Researcher: How does a helical minibinder grip a surface made mostly of loops, where glycines, prolines and a few greasy side chains lie among charged ones? The target is a bacterial cupin.

Target sequence: MDNRSHREFHPVDPDDGWQVPSGYPDGIQQKVLAGGLDEGGRRGLRTRLLRFDPGSFTTRPFVHDYWEEVVLVSGDLEVGGQPFTPLTYACRPPGVAHGPFRSVGGCVLFEVHYFGPGEGDPA

Starting binder: SEEEEEQEIYDLHQKMLPNTKKQIEKTKKKVAAAKAAGESKEVVEKLEAELKAYQNEAKAFKEEIAEIEASR

Backbone model:
């Protein structure tokens, strides 16, 4: 069972649990709120926060095999040179390139990741 | 193909670098204007940090462009 048991309203600890995701620069960190992905097995559901430190950027777009839904919750973000502010939403099917990213003032994103219907569904 | 993907990244970097250079020049002007207006140390330092971030980004794009060119 993925780590998605019932958790009622609770404060999110702002200091613990931040890690740089694989393939990301040091100024961009994730905090997993629930679940996780098994990309090799094409299974799972992941809910995370993604935080850009001020001045963080990537030079290349990202592409991945899972669905991504994301809300810009706070701060500023440029995607492919276009500026966005809260609240802004994106839904990305597998294989859709997105980015590169730049955040001058820093930002926080709320993200949900999953595989399509029938892929990696919980038993 | 790998060659097509590399060319797409190269074209992207060639497009993004001029944009970043424009932001560097715009931010240099903001720093100069803030200093001339006697803005607080905190305001000037924030603008200088923004300038540094754009300069770091431009450096990264230049380095990646050079890597692609050297591999050809």
């Amino acid at each position: 069972m993925d780590n998605r048991s019932h958790r009622e309203f609770h404060p999110v600890d702002p200091d613990d649990g931040w890690q740089v995701p694989s393939g990301y620069p040091d100024g961009i960190q994730q905090k997993v709120l629930a679940g996780g992905l098994d990309e090799g097995g094409r299974r799972g559901l992941r809910t995370r926060l993604l935080r850009f430190d001020p001045g963080s950027f990537t030079t290349r777009p990202f592409v991945h095999d899972y669905w991504e839904e994301v809300v810009l919750v706070s701060g500023d973000l440029e995607v492919g040179g276009q500026p966005f502010t809260p609240l802004t939403y994106a839904c990305r099917p597998p294989g859709v390139a997105h980015g590169p990213f730049r955040s001058v003032g820093g930002c926080v994103l709320f993200e949900v990741h999953y595989f399509g219907p029938g892929e990696g569904d919980p038993a | 193909s790998e060659e097509e993907e590399e060319q797409e990244i190269y074209d992207l970097h060639q497009k993004m670098l001029p944009n970043t250079k424009k932001q560097i020049e715009k931010t240099k002007k903001k720093v100069a204007a803030a200093k001339a207006a006697g803005e607080s140390k905190e305001v000037v330092e924030k603008l200088e940090a923004e300038l540094k971030a754009y300069q770091n980004e431009a450096k990264a794009f230049k380095e990646e462009i050079a890597e692609i060119e050297a591999s050809r």

Modeller: It has to match both shape and charge. Here the binder's first helix lies against target Thr59, Arg60, Pro61 and Pro100, and its second against Gly55, Phe57, Thr59, Arg60, Arg102 and Val104. All structures, and all verdicts on binding, are computed rather than measured.

Researcher: Is the binder swap E57F predicted to strengthen or weaken binding?

Modeller: Predicted to strengthen it. Binder Glu57 touches target Phe57 and forms a salt bridge with Arg102. The new ring gives up that bridge but keeps both neighbours and reaches Gly55 and Val104, so broad nonpolar coverage seems worth more here. This becomes the running best.

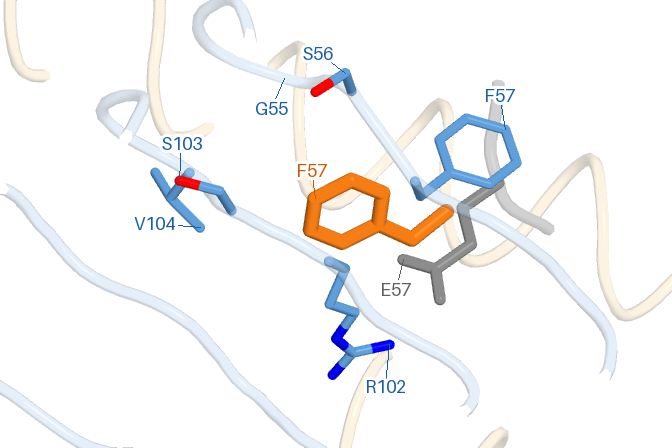
E57F beside target Gly55, Phe57, Arg102 and Val104, with the old side chain gray, the new one orange and the target blue. In every panel, a dashed line is a polar contact in that particular model; the discussion ignores those that don't recur across predictions.

Researcher: Would E67A be preferred over the running best?

Modeller: No, neither is predicted to bind better. Neither side chain makes lasting contact with the target, so Glu67 stays.

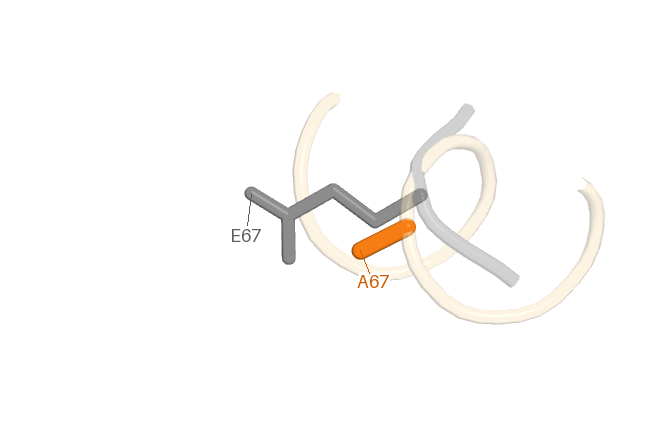
E67A, with no target residue near enough to draw.

Researcher: Does M16W favour binding or disfavour it?

Modeller: Neither, the predictions suggest. Binder Met16 rests on target Gly80 and Pro100. Tryptophan adds Glu78, Gly81 and Arg102, but binder Leu12 leaves Pro61 and binder Phe61 leaves Thr59. Gains and losses may cancel, and Met16 stays.

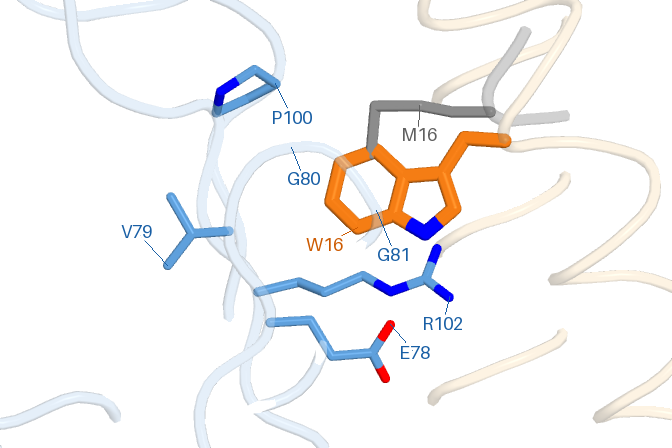
M16W among target Glu78, Gly80, Gly81, Pro100 and Arg102.

Researcher: Does F57V reduce the binder's affinity?

Modeller: Yes, predicted affinity falls. Valine still touches target Phe57 and Arg102 but loses Gly55 and Val104. Being greasy is apparently insufficient without the ring's reach.

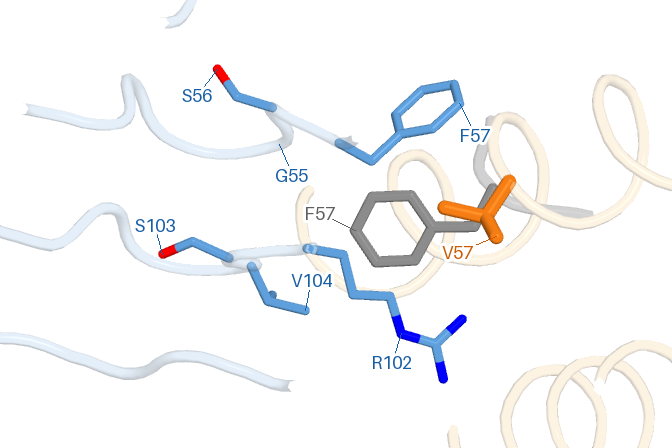
F57V near target Gly55, Phe57, Arg102 and Val104.

Researcher: What's L12M likely to do to binding?

Modeller: Likely nothing, as modelled. Both nonpolar side chains sit on target Pro61 and Pro100, and leucine is retained.

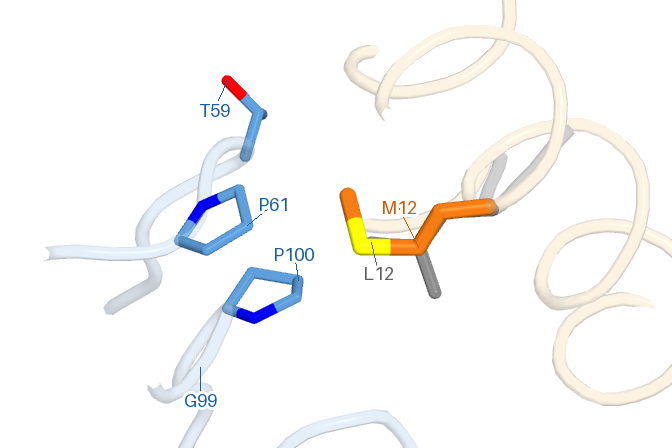
L12M against target Pro61 and Pro100.

Researcher: Should M16S strengthen or weaken binding?

Modeller: It is predicted to weaken it. Serine loses methionine's hold on target Gly80 and Pro100, and binder Phe61 slips off Thr59. Since tryptophan is tolerated, this position probably needs enough bulk to reach those loops.

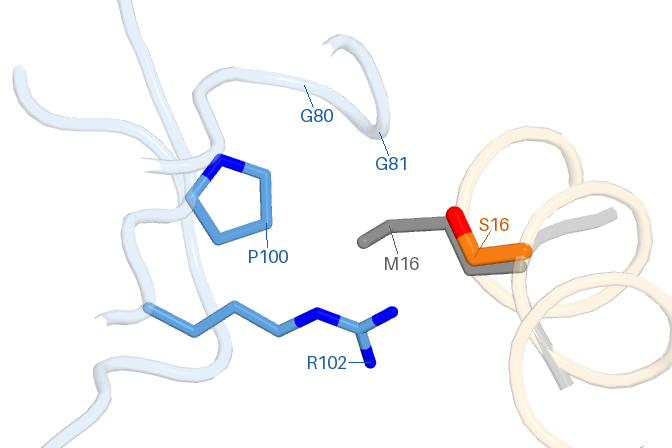
M16S facing target Gly80, Gly81, Pro100 and Arg102.

Researcher: Would H13L+A53L+F61Q be preferred for engaging the target?

Modeller: No, the running best is expected to bind better. Binder Leu53 settles on target Gly55, which alanine only grazes. But Leu13 lacks histidine's hydrogen bond to the backbone of target Thr59, and Gln61 loses phenylalanine's packing on that threonine. Loosening around Thr59 may be the cost, though no single swap can be blamed.

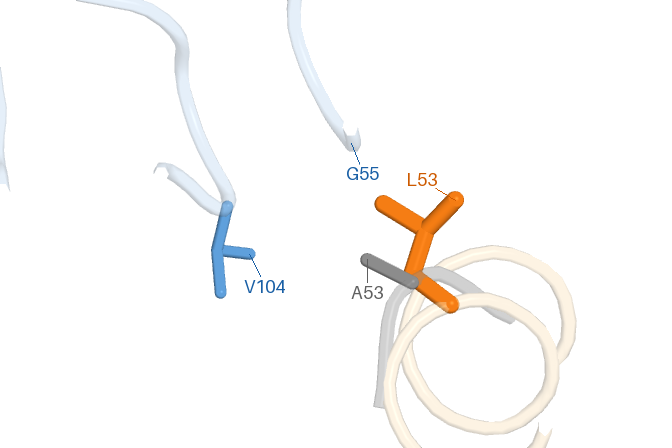
A53L beside target Gly55 and Val104.

Researcher: Does E50L favour binding or disfavour it?

Modeller: It strongly disfavours it in the predictions. Leucine lies against target Val104 just as glutamate does, while binder Met16 gains Gly81 and Leu12 loses Pro61. Those small shifts don't explain so large a drop.

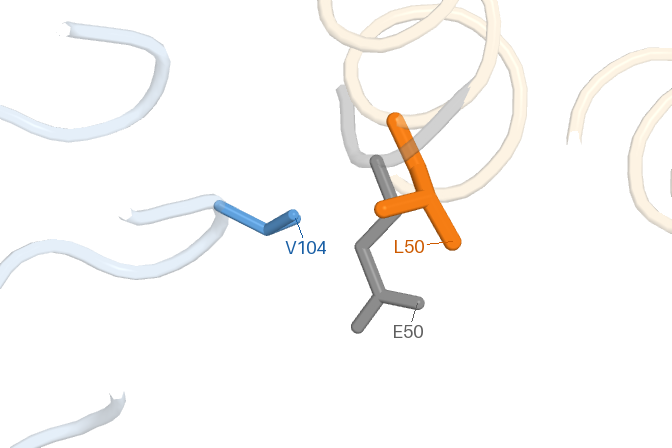
E50L next to target Val104.

Researcher: Does H13N reduce affinity?

Modeller: Yes, computed affinity drops. Asparagine only brushes target Thr59 and loses the backbone hydrogen bond, perhaps because it is shorter than histidine. New hydrogen bonds from binder Asn19 to target Arg102 and binder Tyr54 to target Glu78 evidently don't compensate.

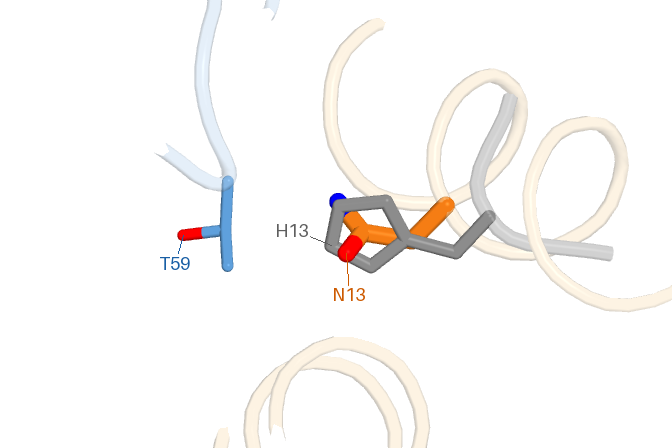
H13N beside target Thr59.

Researcher: What's E50Q likely to do?

Modeller: Likely nothing to predicted binding. Glutamine keeps the contact with target Val104, and binder Tyr54 gains a hydrogen bond to Glu78. Set beside the leucine result, this suggests that position 50 prefers a polar tip but needs no charge. Glu50 stays.

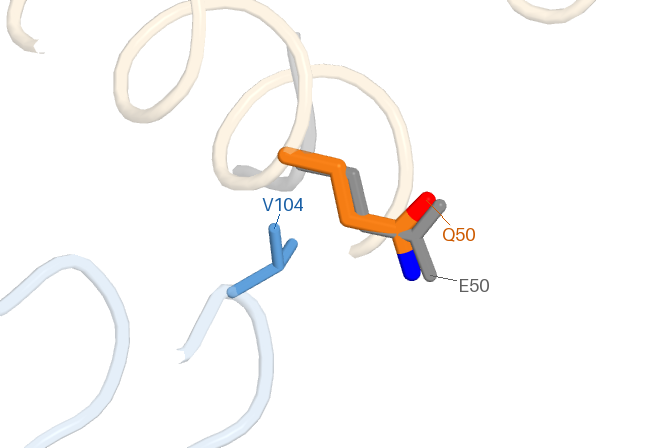
E50Q next to target Val104.

Researcher: Is A53K predicted to strengthen or weaken binding?

Modeller: Neither; predicted binding stays about the same. Lysine reaches target Pro54, Gly55 and Val104 and hydrogen-bonds to the Val104 backbone, where alanine hardly makes contact. Fixing a flexible chain in place may cost what it gains, and alanine remains.

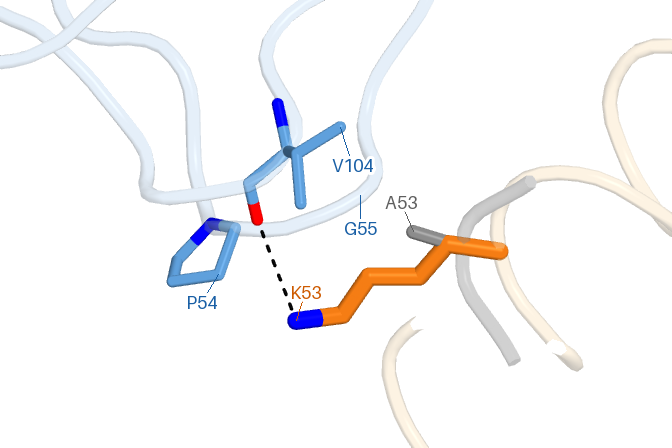
A53K near target Pro54, Gly55 and Val104.

Researcher: Would Y54R be preferred over the running best?

Modeller: Yes, it is predicted to bind much better, and it is carried forward. Binder Tyr54 leans on target Val104, whereas arginine forms a salt bridge with Glu78. Binder Phe61 also gains Arg102, while binder Phe57 loses Gly55. Offering a positive charge to that acidic strand residue is the plausible benefit.

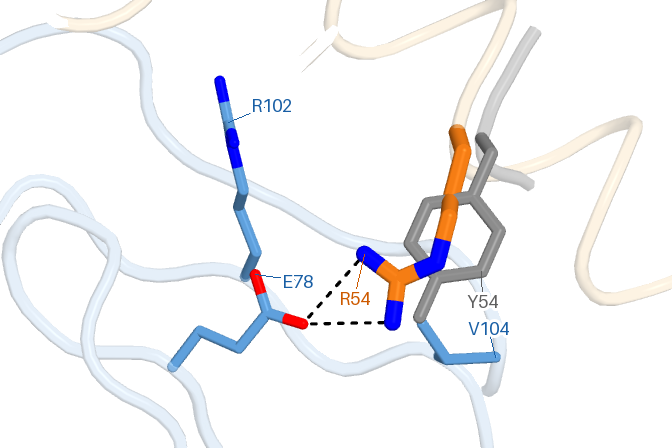
Y54R among target Glu78, Arg102 and Val104.

Researcher: Does K15Y+Q23K+F61D favour binding or disfavour it?

Modeller: It favours it, as modelled, and all three swaps join the running best. Binder Tyr15 hydrogen-bonds to target Gln82, where lysine has no steady partner. Lys23 turns glutamine's glancing contact with target Glu78 into a salt bridge, while binder Arg54 leaves Glu78 for Val104. Asp61 trades the ring's packing on target Thr59 and Arg102 for a salt bridge with Arg102. The charges look well matched, but the credit belongs to the set.

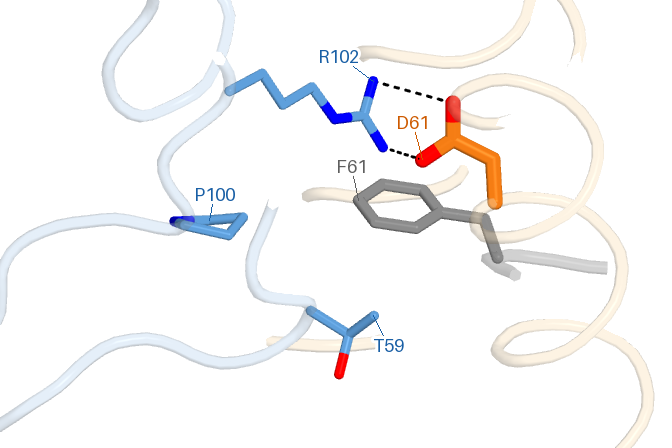
F61D near target Thr59, Pro100 and Arg102.

Researcher: Does I9L+A60V+E64R reduce affinity?

Modeller: Yes, predicted affinity falls sharply. Binder Leu9 loses isoleucine's contact with target Arg60, while Val60 touches target Phe57 as alanine does. Arg64 replaces glutamate's salt bridge to target Arg60 with a nearby like charge. Binder His13 and Tyr15 also lose their hydrogen bonds, although Arg54 regains Glu78. Repulsion is a reasonable suspect, but this round doesn't isolate it.

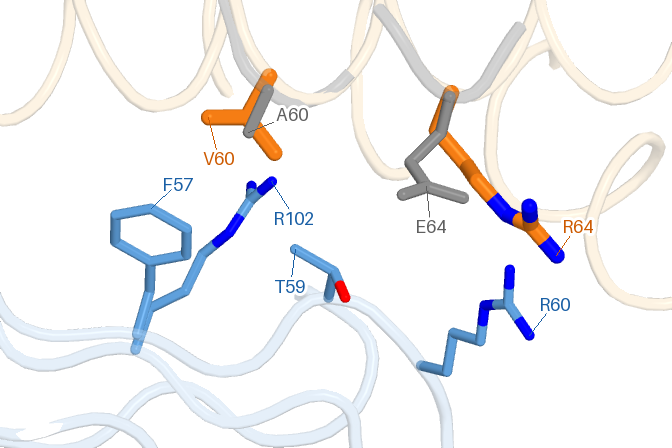
A60V and E64R near target Phe57, Thr59, Arg60 and Arg102.

Researcher: What's L12M+A60F+E64D likely to do to binding?

Modeller: Likely diminish it greatly, by prediction. Binder Met12 shifts from target Pro61 to Pro100, Phe60 extends from target Phe57 onto Thr59, and Asp64 keeps the Arg60 bridge but loses Thr59. Again, binder His13 and Tyr15 lose their hydrogen bonds while Arg54 regains Glu78. L12M alone is neutral in an earlier round, so crowding at 60 or shortening at 64 seems the likelier cause.

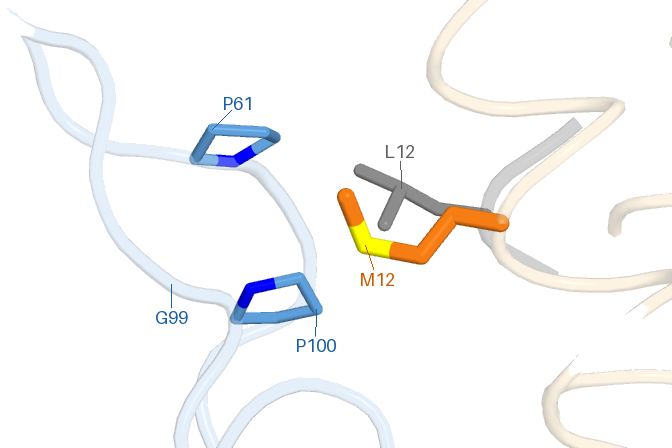
L12M beside target Pro61, Gly99 and Pro100.

Researcher: Should I9W+E50L+F57Y strengthen or weaken binding?

Modeller: It is predicted to weaken it greatly. Binder Trp9 spreads beyond target Arg60 to Pro61, Gly99 and Pro100. Tyr57 adds hydrogen bonds to the target backbone at Gly55, Ser103 and Val104, and Leu50 stays on Val104. Yet binder His13 lets go of Thr59. E50L is very costly even alone, so the two aromatic swaps can't be judged individually.

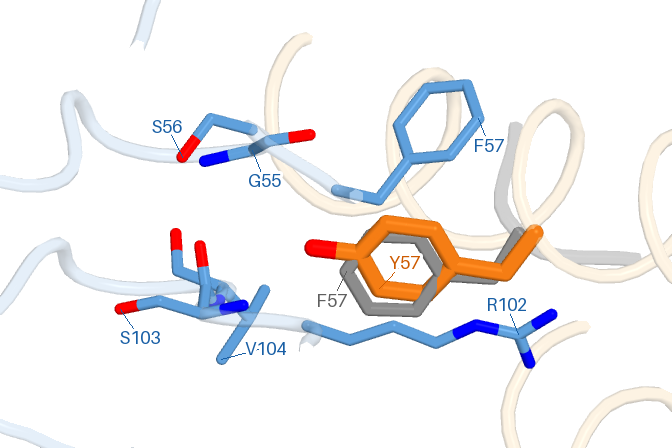
F57Y among target Gly55, Phe57, Arg102, Ser103 and Val104.

Researcher: Would L12W+T20Y+I68Y be preferred over the running best?

Modeller: No, the running best binds better in the predictions. Binder Trp12 moves from target Pro61 to Gly80, Pro100 and Arg102. Tyr20 exchanges threonine's hydrogen bond to Arg102 for one to Glu78, and Tyr68 loses isoleucine's faint contact with Arg60. Binder Met16 loses Gly80 and Pro100, and Tyr15 loses Gln82, so the added bulk may displace useful neighbours.

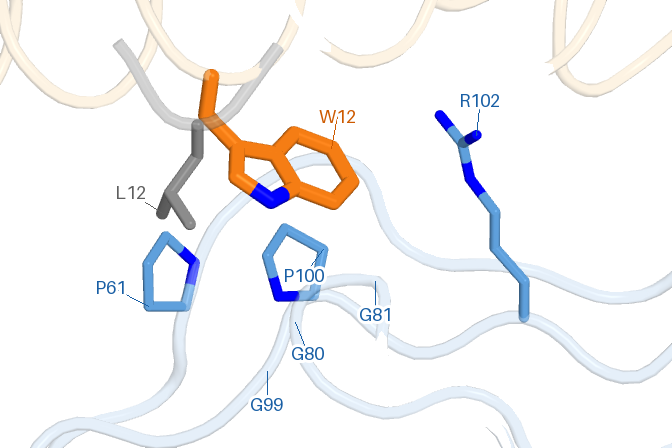
L12W near target Pro61, Gly80, Pro100 and Arg102.

Researcher: Which design comes out best overall?

Modeller: The one carrying K15Y+Q23K+Y54R+E57F+F61D. It is predicted to bind far better than the start, with a confidently modelled interface.

Final binder: SEEEEEQEIYDLHQYMLPNTKKKIEKTKKKVAAAKAAGESKEVVEKLEAELKARQNFAKADKEEIAEIEASR

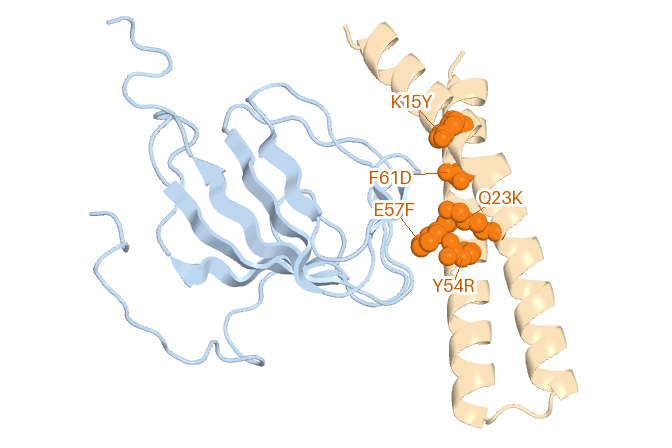
The final complex, with the target pale blue, the binder pale orange and the changed side chains as orange spheres.

Researcher: So what does this target want from a binder?

Modeller: The predictions favour an aromatic ring at binder position 57, covering target Phe57, Arg102 and Val104, and a sizeable nonpolar side chain at 16 over Gly80 and Pro100. They favour histidine at 13 for the Thr59 backbone, arginine at 54, and a polar residue at 50.

Around these, the best model pairs binder Lys23 with target Glu78, Asp61 with Arg102, Glu64 with Arg60 and Tyr15 with Gln82, though none of those pairings is tested alone. The predictions argue against shrinking 13, 16 or 57 and against leucine at 50. More tentatively, they discourage a positive charge facing target Arg60, enlarging binder Ala60, and bulky additions that gain contacts while dislodging established ones.